Student: The target is the DUF3211 domain-containing protein from Thermofilum sp.

Target sequence: MQNFRLANPEALVDIYRRVAQEAAPAKNVSRGGADLRKLDEAGSNLELVITYVYKPGRFAKEKTVVAVVPVKRAENGVFVGEVGATVIRVLSMKKGNLEEEWSGSLEEAKAQLPEVVGAFEADMEALTKTLSKRS

Starting minibinder: MNSYTKELGNGLTVFIWFRPKDDSDGVLAYIFAKRKGSKSLYPVASIPFPDPDDKEAVEELIERYREKIEEAVQ

Predicted starting complex, target first:
Amino acid sequence: MQNFRLANPEALVDIYRRVAQEAAPAKNVSRGGADLRKLDEAGSNLELVITYVYKPGRFAKEKTVVAVVPVKRAENGVFVGEVGATVIRVLSMKKGNLEEEWSGSLEEAKAQLPEVVGAFEADMEALTKTLSKRS
Amino acid sequence: MNSYTKELGNGLTVFIWFRPKDDSDGVLAYIFAKRKGSKSLYPVASIPFPDPDDKEAVEELIERYREKIEEAVQ
């Protein structure tokens, strides 16, 4: 699993959105949005938050899948996206509110949500390639 | 409170999901939005938030992010 690297994390969401727009369709998976969250005031610990909509069958209830990718400033000042440390959260609507149904590591999610994890891994590979070309 | 839902009237719905913070007071508020008739939730912001049971503060948070909410669903 490859990490991505970039000097300017403020561009990350826009670059991701282009990658997602050009991505091949994934079965039972729709791509949602993305945001970059700042975890500390220094801006050294960030998270890339990505959503997918997962509907595994015609009669299955639709779920929102949130992938949270740590993005941390390294000693050299470059930000590193730690793709292997991604946390997957599954949210569903209950009584009109979002509730967490399940959460786990990327490896745990691969067993439970293979189609979503497959789309996520492809998107992260494309993001890594795009960011490598721009540096 | 674990989550909050609000219809904005302009065809948008806002969802806030509150998550405990590790070893600190308060929660993390994850703000999502969708369009009426769409199933896609878009992340808008994630912010530390002191009290998810303070509904006036939650409403103020939503208003603070209204422009970003509208941008996120486009």
């Amino acid at each position: 699993m490859q990490n991505f690297r970039l000097a300017n994390p403020e561009a990350l969401v826009d670059i991701y959105r282009r990658v997602a727009q050009e991505a091949a369709p994934a079965k039972n998976v729709s791509r949602g949005g993305a945001d970059l969250r700042k975890l500390d005031e220094a801006g050294s610990n960030l998270e890339l938050v990505i959503t997918y909509v997962y509907k595994p069958g015609r009669f299955a209830k639709e779920k929102t899948v949130v992938a949270v990718v740590p993005v941390k400033r390294a000693e050299n000042g470059v930000f590193v996206g730690e793709v292997g440390a991604t946390v997957i959260r599954v949210l569903s609507m209950k009584k009109g509110n979002l509730e967490e149904e399940w959460s786990g590591s990327l490896e745990e999610a691969k067993a439970q949500l293979p189609e979503v994890v497959g789309a996520f891994e492809a998107d992260m590979e494309a993001l890594t390639k795009t960011l490598s070309k721009r540096s | 409170m674990n989550s909050y839902t609000k219809e904005l009237g302009n065809g948008l719905t806002v969802f806030i999901w509150f998550r405990p913070k590790d070893d600190s007071d308060g929660v993390l508020a994850y703000i999502f939005a969708k369009r009426k008739g769409s199933k896609s939730l878009y992340p808008v912001a994630s912010i530390p938030f002191p009290d998810p049971d303070d509904k006036e503060a939650v409403e103020e948070l939503i208003e603070r992010y209204r422009e970003k909410i509208e941008e996120a669903v486009q």

Tutor: Every structure and every change in binding here comes from computation, with nothing measured.

Student: Does P48L make the binder stick better to the target?

Tutor: No, predicted binding stays roughly where it is. The starting design has no reliable placement on the target, and the new leucine in the binder's fourth strand finds no lasting contact. We keep the starting design.

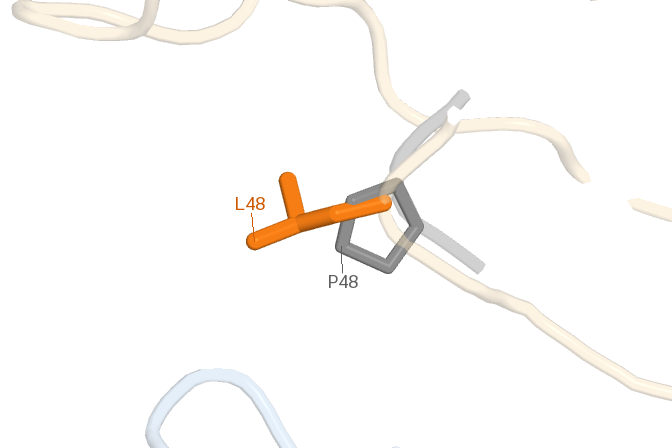
Close-up of P48L, with no target residue near enough to draw; in the close-ups, old side chains are gray, new ones orange and target residues blue. The close-ups each come from a single predicted structure, whose polar contacts are dashed; the discussion ignores those that don't recur across predictions.

Student: Is the N2T mutant likely to gain or lose affinity?

Tutor: Likely neither; predicted affinity holds. This swaps small polar side chains in a loop at the binder's N-terminus. Neither version docks convincingly, so there are no contacts to compare, and N2 stays.

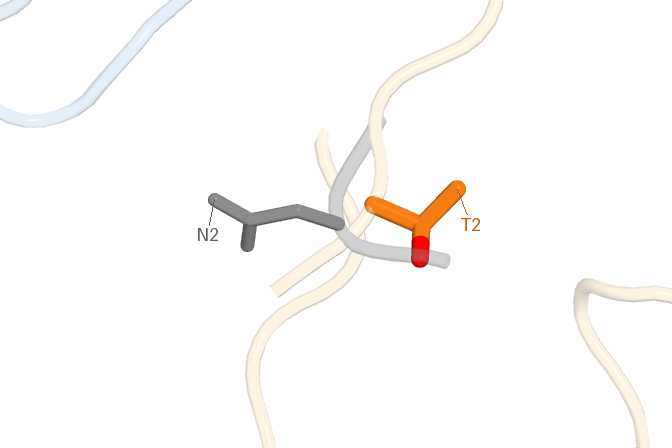
Close-up of N2T, with no target residue near enough to draw.

Student: Suppose I claim that W17D/K39N/S46T binds better than the starting design. Do you agree?

Tutor: I disagree; it is predicted to bind worse. The binder trades a large aromatic for an acid in its second strand, loses a loop charge and gains a methyl group in its fourth strand. With no trustworthy complex before or after, contacts cannot explain the drop.

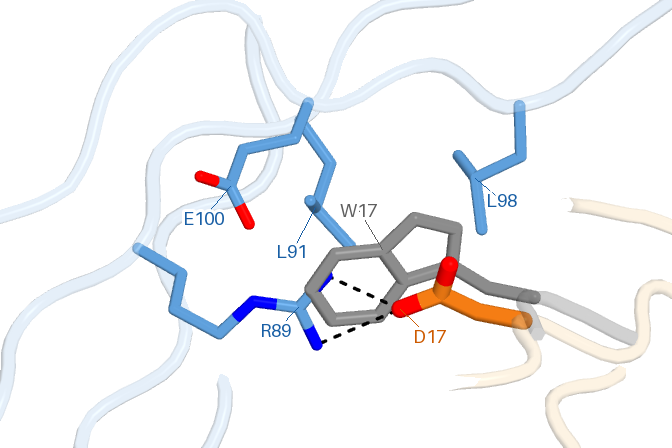
Close-up of W17D, with target residues R89, L91, L98 and E100.

Student: Does S3E improve binding?

Tutor: No, it makes predicted binding worse. It adds a negative charge to the binder's first strand, but the docking remains uncertain, so the cause is unclear. The starting design stands.

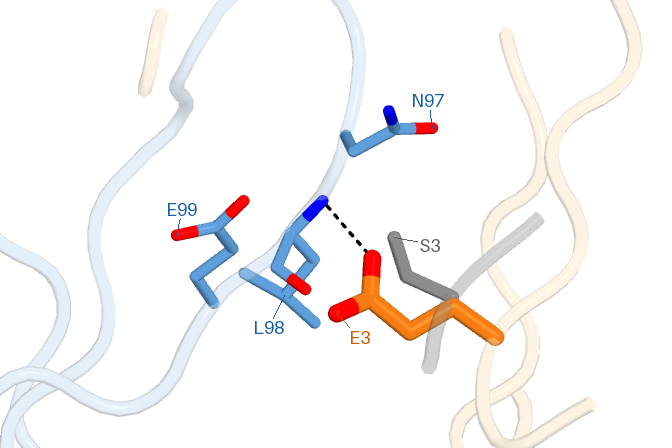
Close-up of S3E, with target residues N97, L98 and E99.

Student: How would you assess the affinity of W17F/K21R/S40T?

Tutor: It is predicted to gain affinity, and a defined interface appears. Binder F17, in the second strand, rests against target L98, E99 and E100. T40, in the fourth strand, meets target G32 and V53, while R21, in a loop, has no stable partner. Phenylalanine may fit that surface more easily than the bulkier tryptophan, though the substitutions come together and none can take the credit alone. This becomes the best design so far.

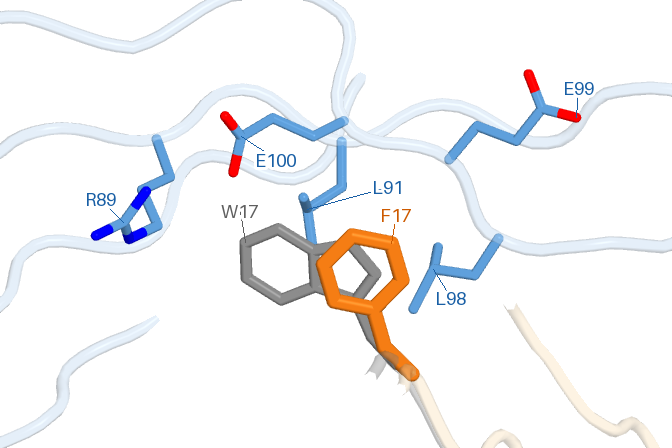
Close-up of W17F, with target residues R89, L91, L98, E99 and E100.

Student: My claim is that adding R19K/F32I/V44N gives a better binder. Agree or disagree?

Tutor: Disagree; it is predicted to bind far worse, and its placement becomes uncertain. Binder R19 had formed a salt bridge with target E100, despite lying near the positive R89. F32, in the third strand, had covered target T51, V66, L91 and L98, while V44 only grazed D35. Losing the ring over that largely hydrophobic patch is a plausible cause, but the other substitutions may contribute.

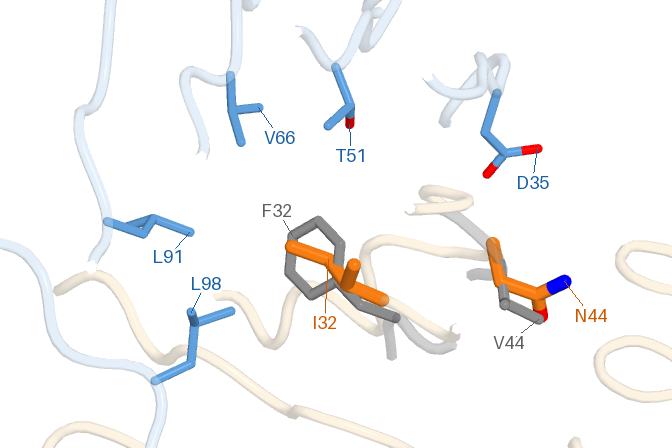
Close-up of F32I and V44N, with target residues D35, T51, V66, L91 and L98.

Student: Does Y42T help the binder hold on?

Tutor: No, predicted binding is much worse, with no dependable docking left. Binder Y42, in the fourth strand, had lain against target G32 and G33. Glycines leave the backbone exposed for a flat ring to rest on, and threonine is probably too short to do that job. We keep Y42.

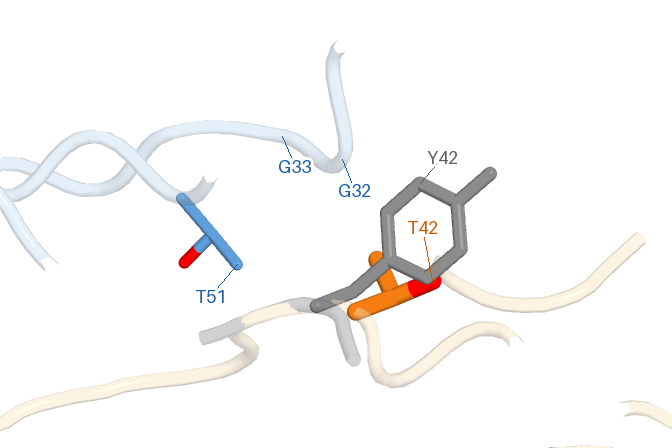
Close-up of Y42T, with target residues G32, G33 and T51.

Student: Should P43F/A45K/P48L gain or lose affinity?

Tutor: It should gain a great deal, by the prediction. All of these lie in the binder's fourth strand. F43 touches the same target residues as the proline did, G33, A34, D35, V49 and T51, but offers a broader surface and a backbone better suited to a strand. A45 had only brushed target D35, whereas K45 forms a salt bridge with it. L48 reaches target L39, where the proline had no steady partner.

Elsewhere, binder F17 gains target L91, and Y30 gains V49 and V66. Binder F32 loses target V66, K39 loses E62, and L41 loses its backbone hydrogen bond to T51. P48L made little difference alone in the starting design, so it may need this context or may just be a passenger. The whole set is carried forward.

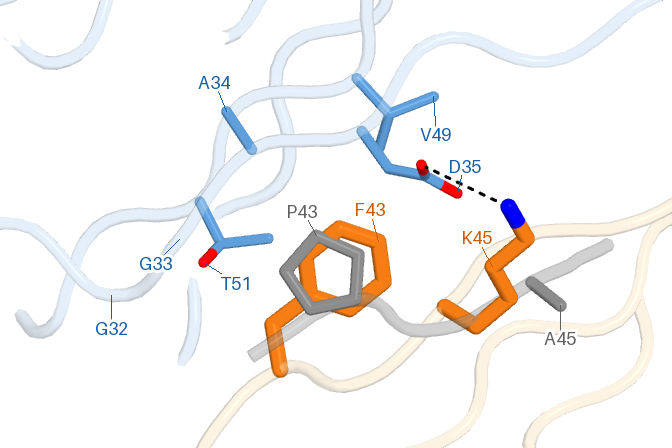
Close-up of P43F and A45K, with target residues G32, G33, A34, D35, V49 and T51.

Student: I propose that T5D/F32L/L41M beats the best design so far. Do you agree?

Tutor: I disagree; modelled binding is far worse, and the complex is no longer well defined. Binder T5, in the first strand, had hydrogen bonded to target N97 and the backbone of G96. F32 had sat against target T64, L91 and L98, and L41 against M93 and L98. The replacements at 32 and 41 are still hydrophobic, so shape may matter there, unless the new charge at 5 is responsible.

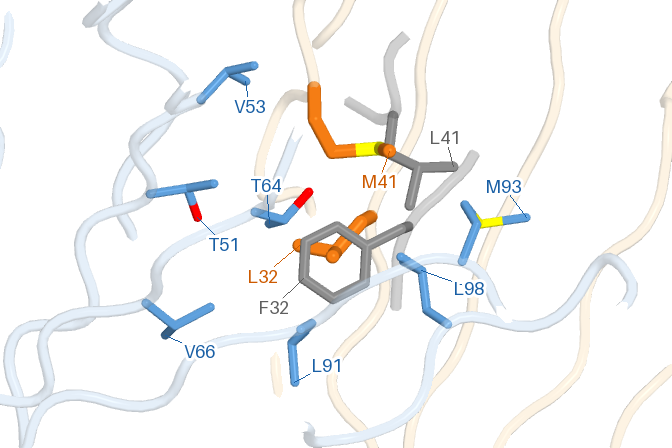
Close-up of L41M and F32L, with target residues T51, V53, T64, V66, L91, M93 and L98.

Student: Does F17P/Y30R/F43I make it stick better?

Tutor: No, it makes predicted binding much worse, leaving no credible placement. Binder F17 had covered target L91, L98 and E100, and F43 the patch around A34 and V49. Y30, in the third strand, had hydrogen bonded to target R37 and leaned on V49 and V66. Besides stripping away these rings, the mutant puts a proline in a strand and a positive charge near R37. Any of these could hurt.

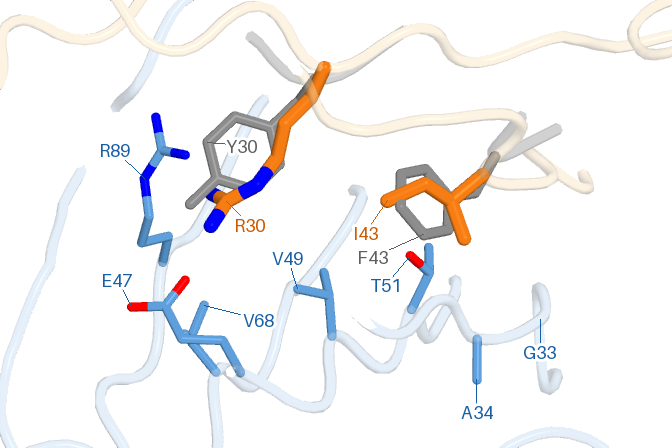
Close-up of F43I and Y30R, with target residues G33, A34, E47, V49, T51, V68 and R89.

Student: What is your assessment of L28F/F32Q/S46L?

Tutor: It is predicted to lose a lot of affinity, along with any clear docking. Binder L28 had rested on target R37, and S46 had hydrogen bonded to R37 and, through its backbone, to D35. Leucine has no hydroxyl to offer, phenylalanine at 28 may crowd R37, and glutamine at 32 brings a polar group to target L91 and L98. Their separate costs are unknown.

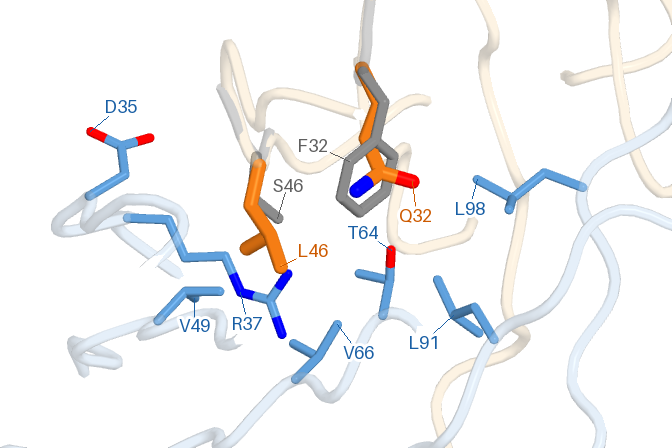
Close-up of S46L and F32Q, with the mutant laid onto the earlier design's pose and target residues D35, R37, V49, T64, V66, L91 and L98.

Student: Say I claim that T40N is an improvement. Agree or disagree?

Tutor: Disagree; it is expected to bind worse. By now binder T40 only skims target E62, and asparagine keeps no regular contact. So slight a contact hardly explains the loss. Threonine's branched side chain favors strands, so it may help by supporting the binder's own shape. T40 stays.

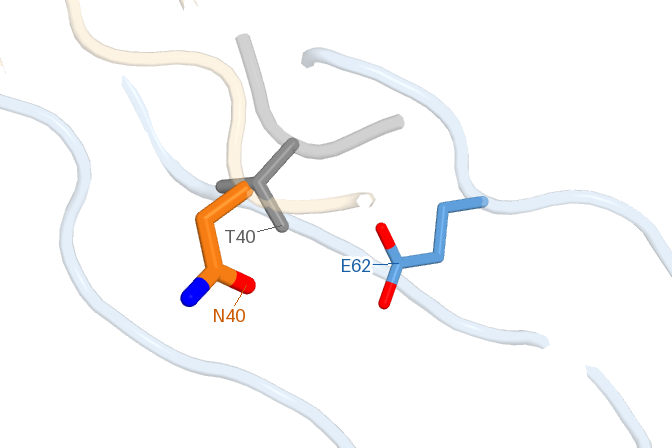
Close-up of T40N, with target residue E62.

Student: Does R21P/T40I/L41W tighten binding?

Tutor: No, computed binding is far weaker, and the mutant has no settled position. Binder R21 and T40 had only lightly touched target L39 and E62, respectively, while L41 had nestled against M93 and L98. Tryptophan may be too large for that spot, though the loop proline or the isoleucine could also be at fault.

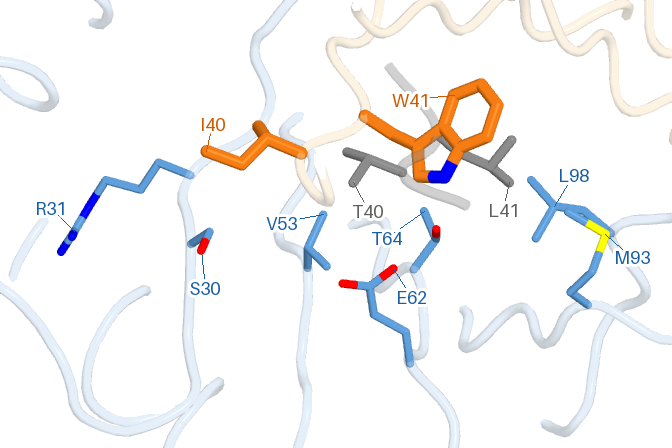
Close-up of L41W and T40I, with target residues S30, R31, V53, E62, T64, M93 and L98.

Student: Is F15N/L28F/Y30R likely to gain or lose affinity?

Tutor: Likely to lose it heavily, and the predicted docking again becomes unreliable. Binder F15, in the second strand, had covered target M93 and L98, which a small polar asparagine would do poorly. L28 and Y30 had both contacted target R37. L28F and Y30R have each appeared in another much weaker mutant, but neither is isolated.

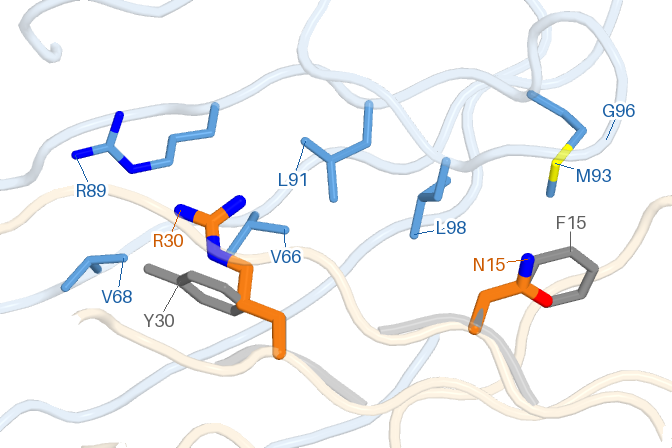
Close-up of Y30R and F15N, with the mutant laid onto the earlier design's pose and target residues V66, V68, R89, L91, M93, G96 and L98.

Student: I claim that D25P outdoes the best design so far. Do you agree?

Tutor: I agree; it is predicted to bind far better. Position 25 lies in a binder loop, and neither residue has a lasting target contact, so contacts do not explain the gain. Proline may stiffen the loop between the second and third strands, or removing the charge may help. D25P is carried forward.

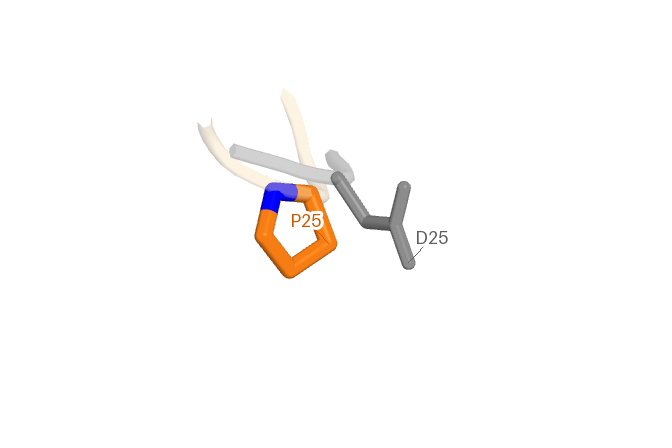
Close-up of D25P, with no target residue near enough to draw.

Student: Does F15Y/R19E/L28N make the binder stick better?

Tutor: No, predicted binding stays about level. Binder Y15 covers target M93 and L98 as the phenylalanine did. E19 gives up the salt bridge to target E100 and forms one with R89, previously a like-charged neighbor. N28 stays against target R37 and adds a hydrogen bond. Binder R21 now meets target L39 and pairs with E47, but also approaches the positive R37, while F17 loses L98. Gains and losses may cancel, and the mutant is not adopted.

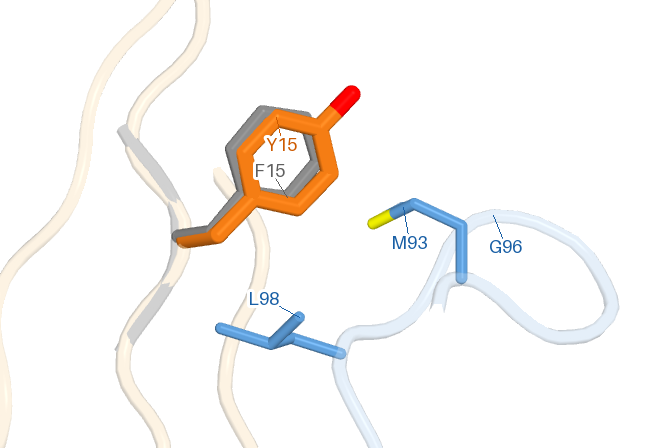
Close-up of F15Y, with target residues M93, G96 and L98.

Student: Would you expect T5S/R19D/L48I to gain or lose affinity?

Tutor: The prediction is a loss. Binder S5 merely grazes target G96, without threonine's hydrogen bonds to G96 and N97. D19 pairs with target R89 in place of E100, and I48 still touches L39. Binder F32 also loses target T51, and S46 loses V49. Since the mutant containing R19E held level, charge reversal alone seems a weak explanation. The lost hydrogen bonds or aspartate's shorter reach may matter more.

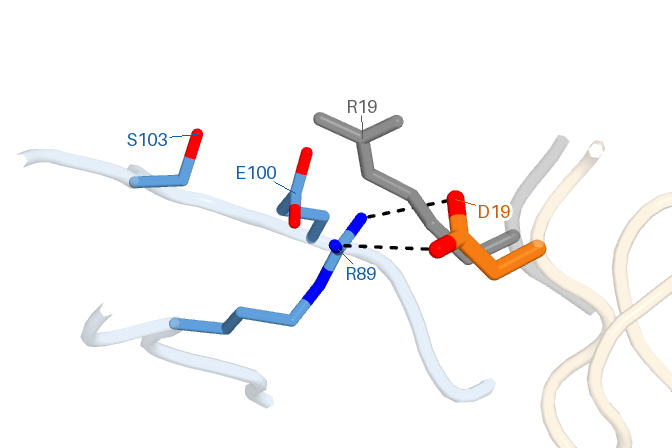
Close-up of R19D, with target residues R89, E100 and S103.

Student: Which design is best overall, and what does this target want?

Tutor: The best carries W17F/K21R/D25P/S40T/P43F/A45K/P48L. It has a confidently modelled interface and is predicted to bind far better than the start.

Final sequence: MNSYTKELGNGLTVFIFFRPRDDSPGVLAYIFAKRKGSKTLYFVKSILFPDPDDKEAVEELIERYREKIEEAVQ

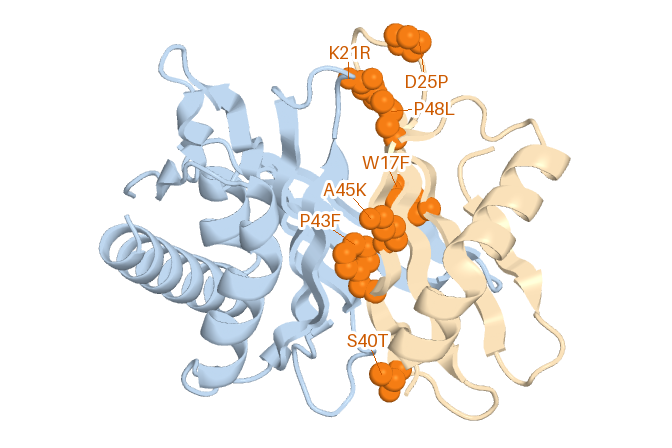
The whole final complex, with the target pale blue, the binder pale orange and side chains that differ from the start as orange spheres.

The predictions favor aromatic and hydrophobic side chains laid across the target's strands. Binder F15, F17, F32 and L41 cover the patch formed by target L91, M93 and L98, with tyrosine apparently tolerated at 15. Binder Y30 and F43 cover the area around target V49, and L48 meets L39.

Around them, the predictions favor matched polar partners: binder T5 with target G96 and N97, K45 with D35, and S46 with D35 and R37. Binder L28 and Y30 also lean on R37. Position 19 can pair with target E100 as arginine or with R89 as glutamate.

The clearest single-substitution evidence favors P25, T40 and Y42 in the binder, although none is a steady contact in the final complex. The predictions argue against replacing the interface rings with smaller or charged residues, changing L41, or giving up the hydrogen bonds of T5 and S46, though those warnings rest on mutants with several substitutions at once.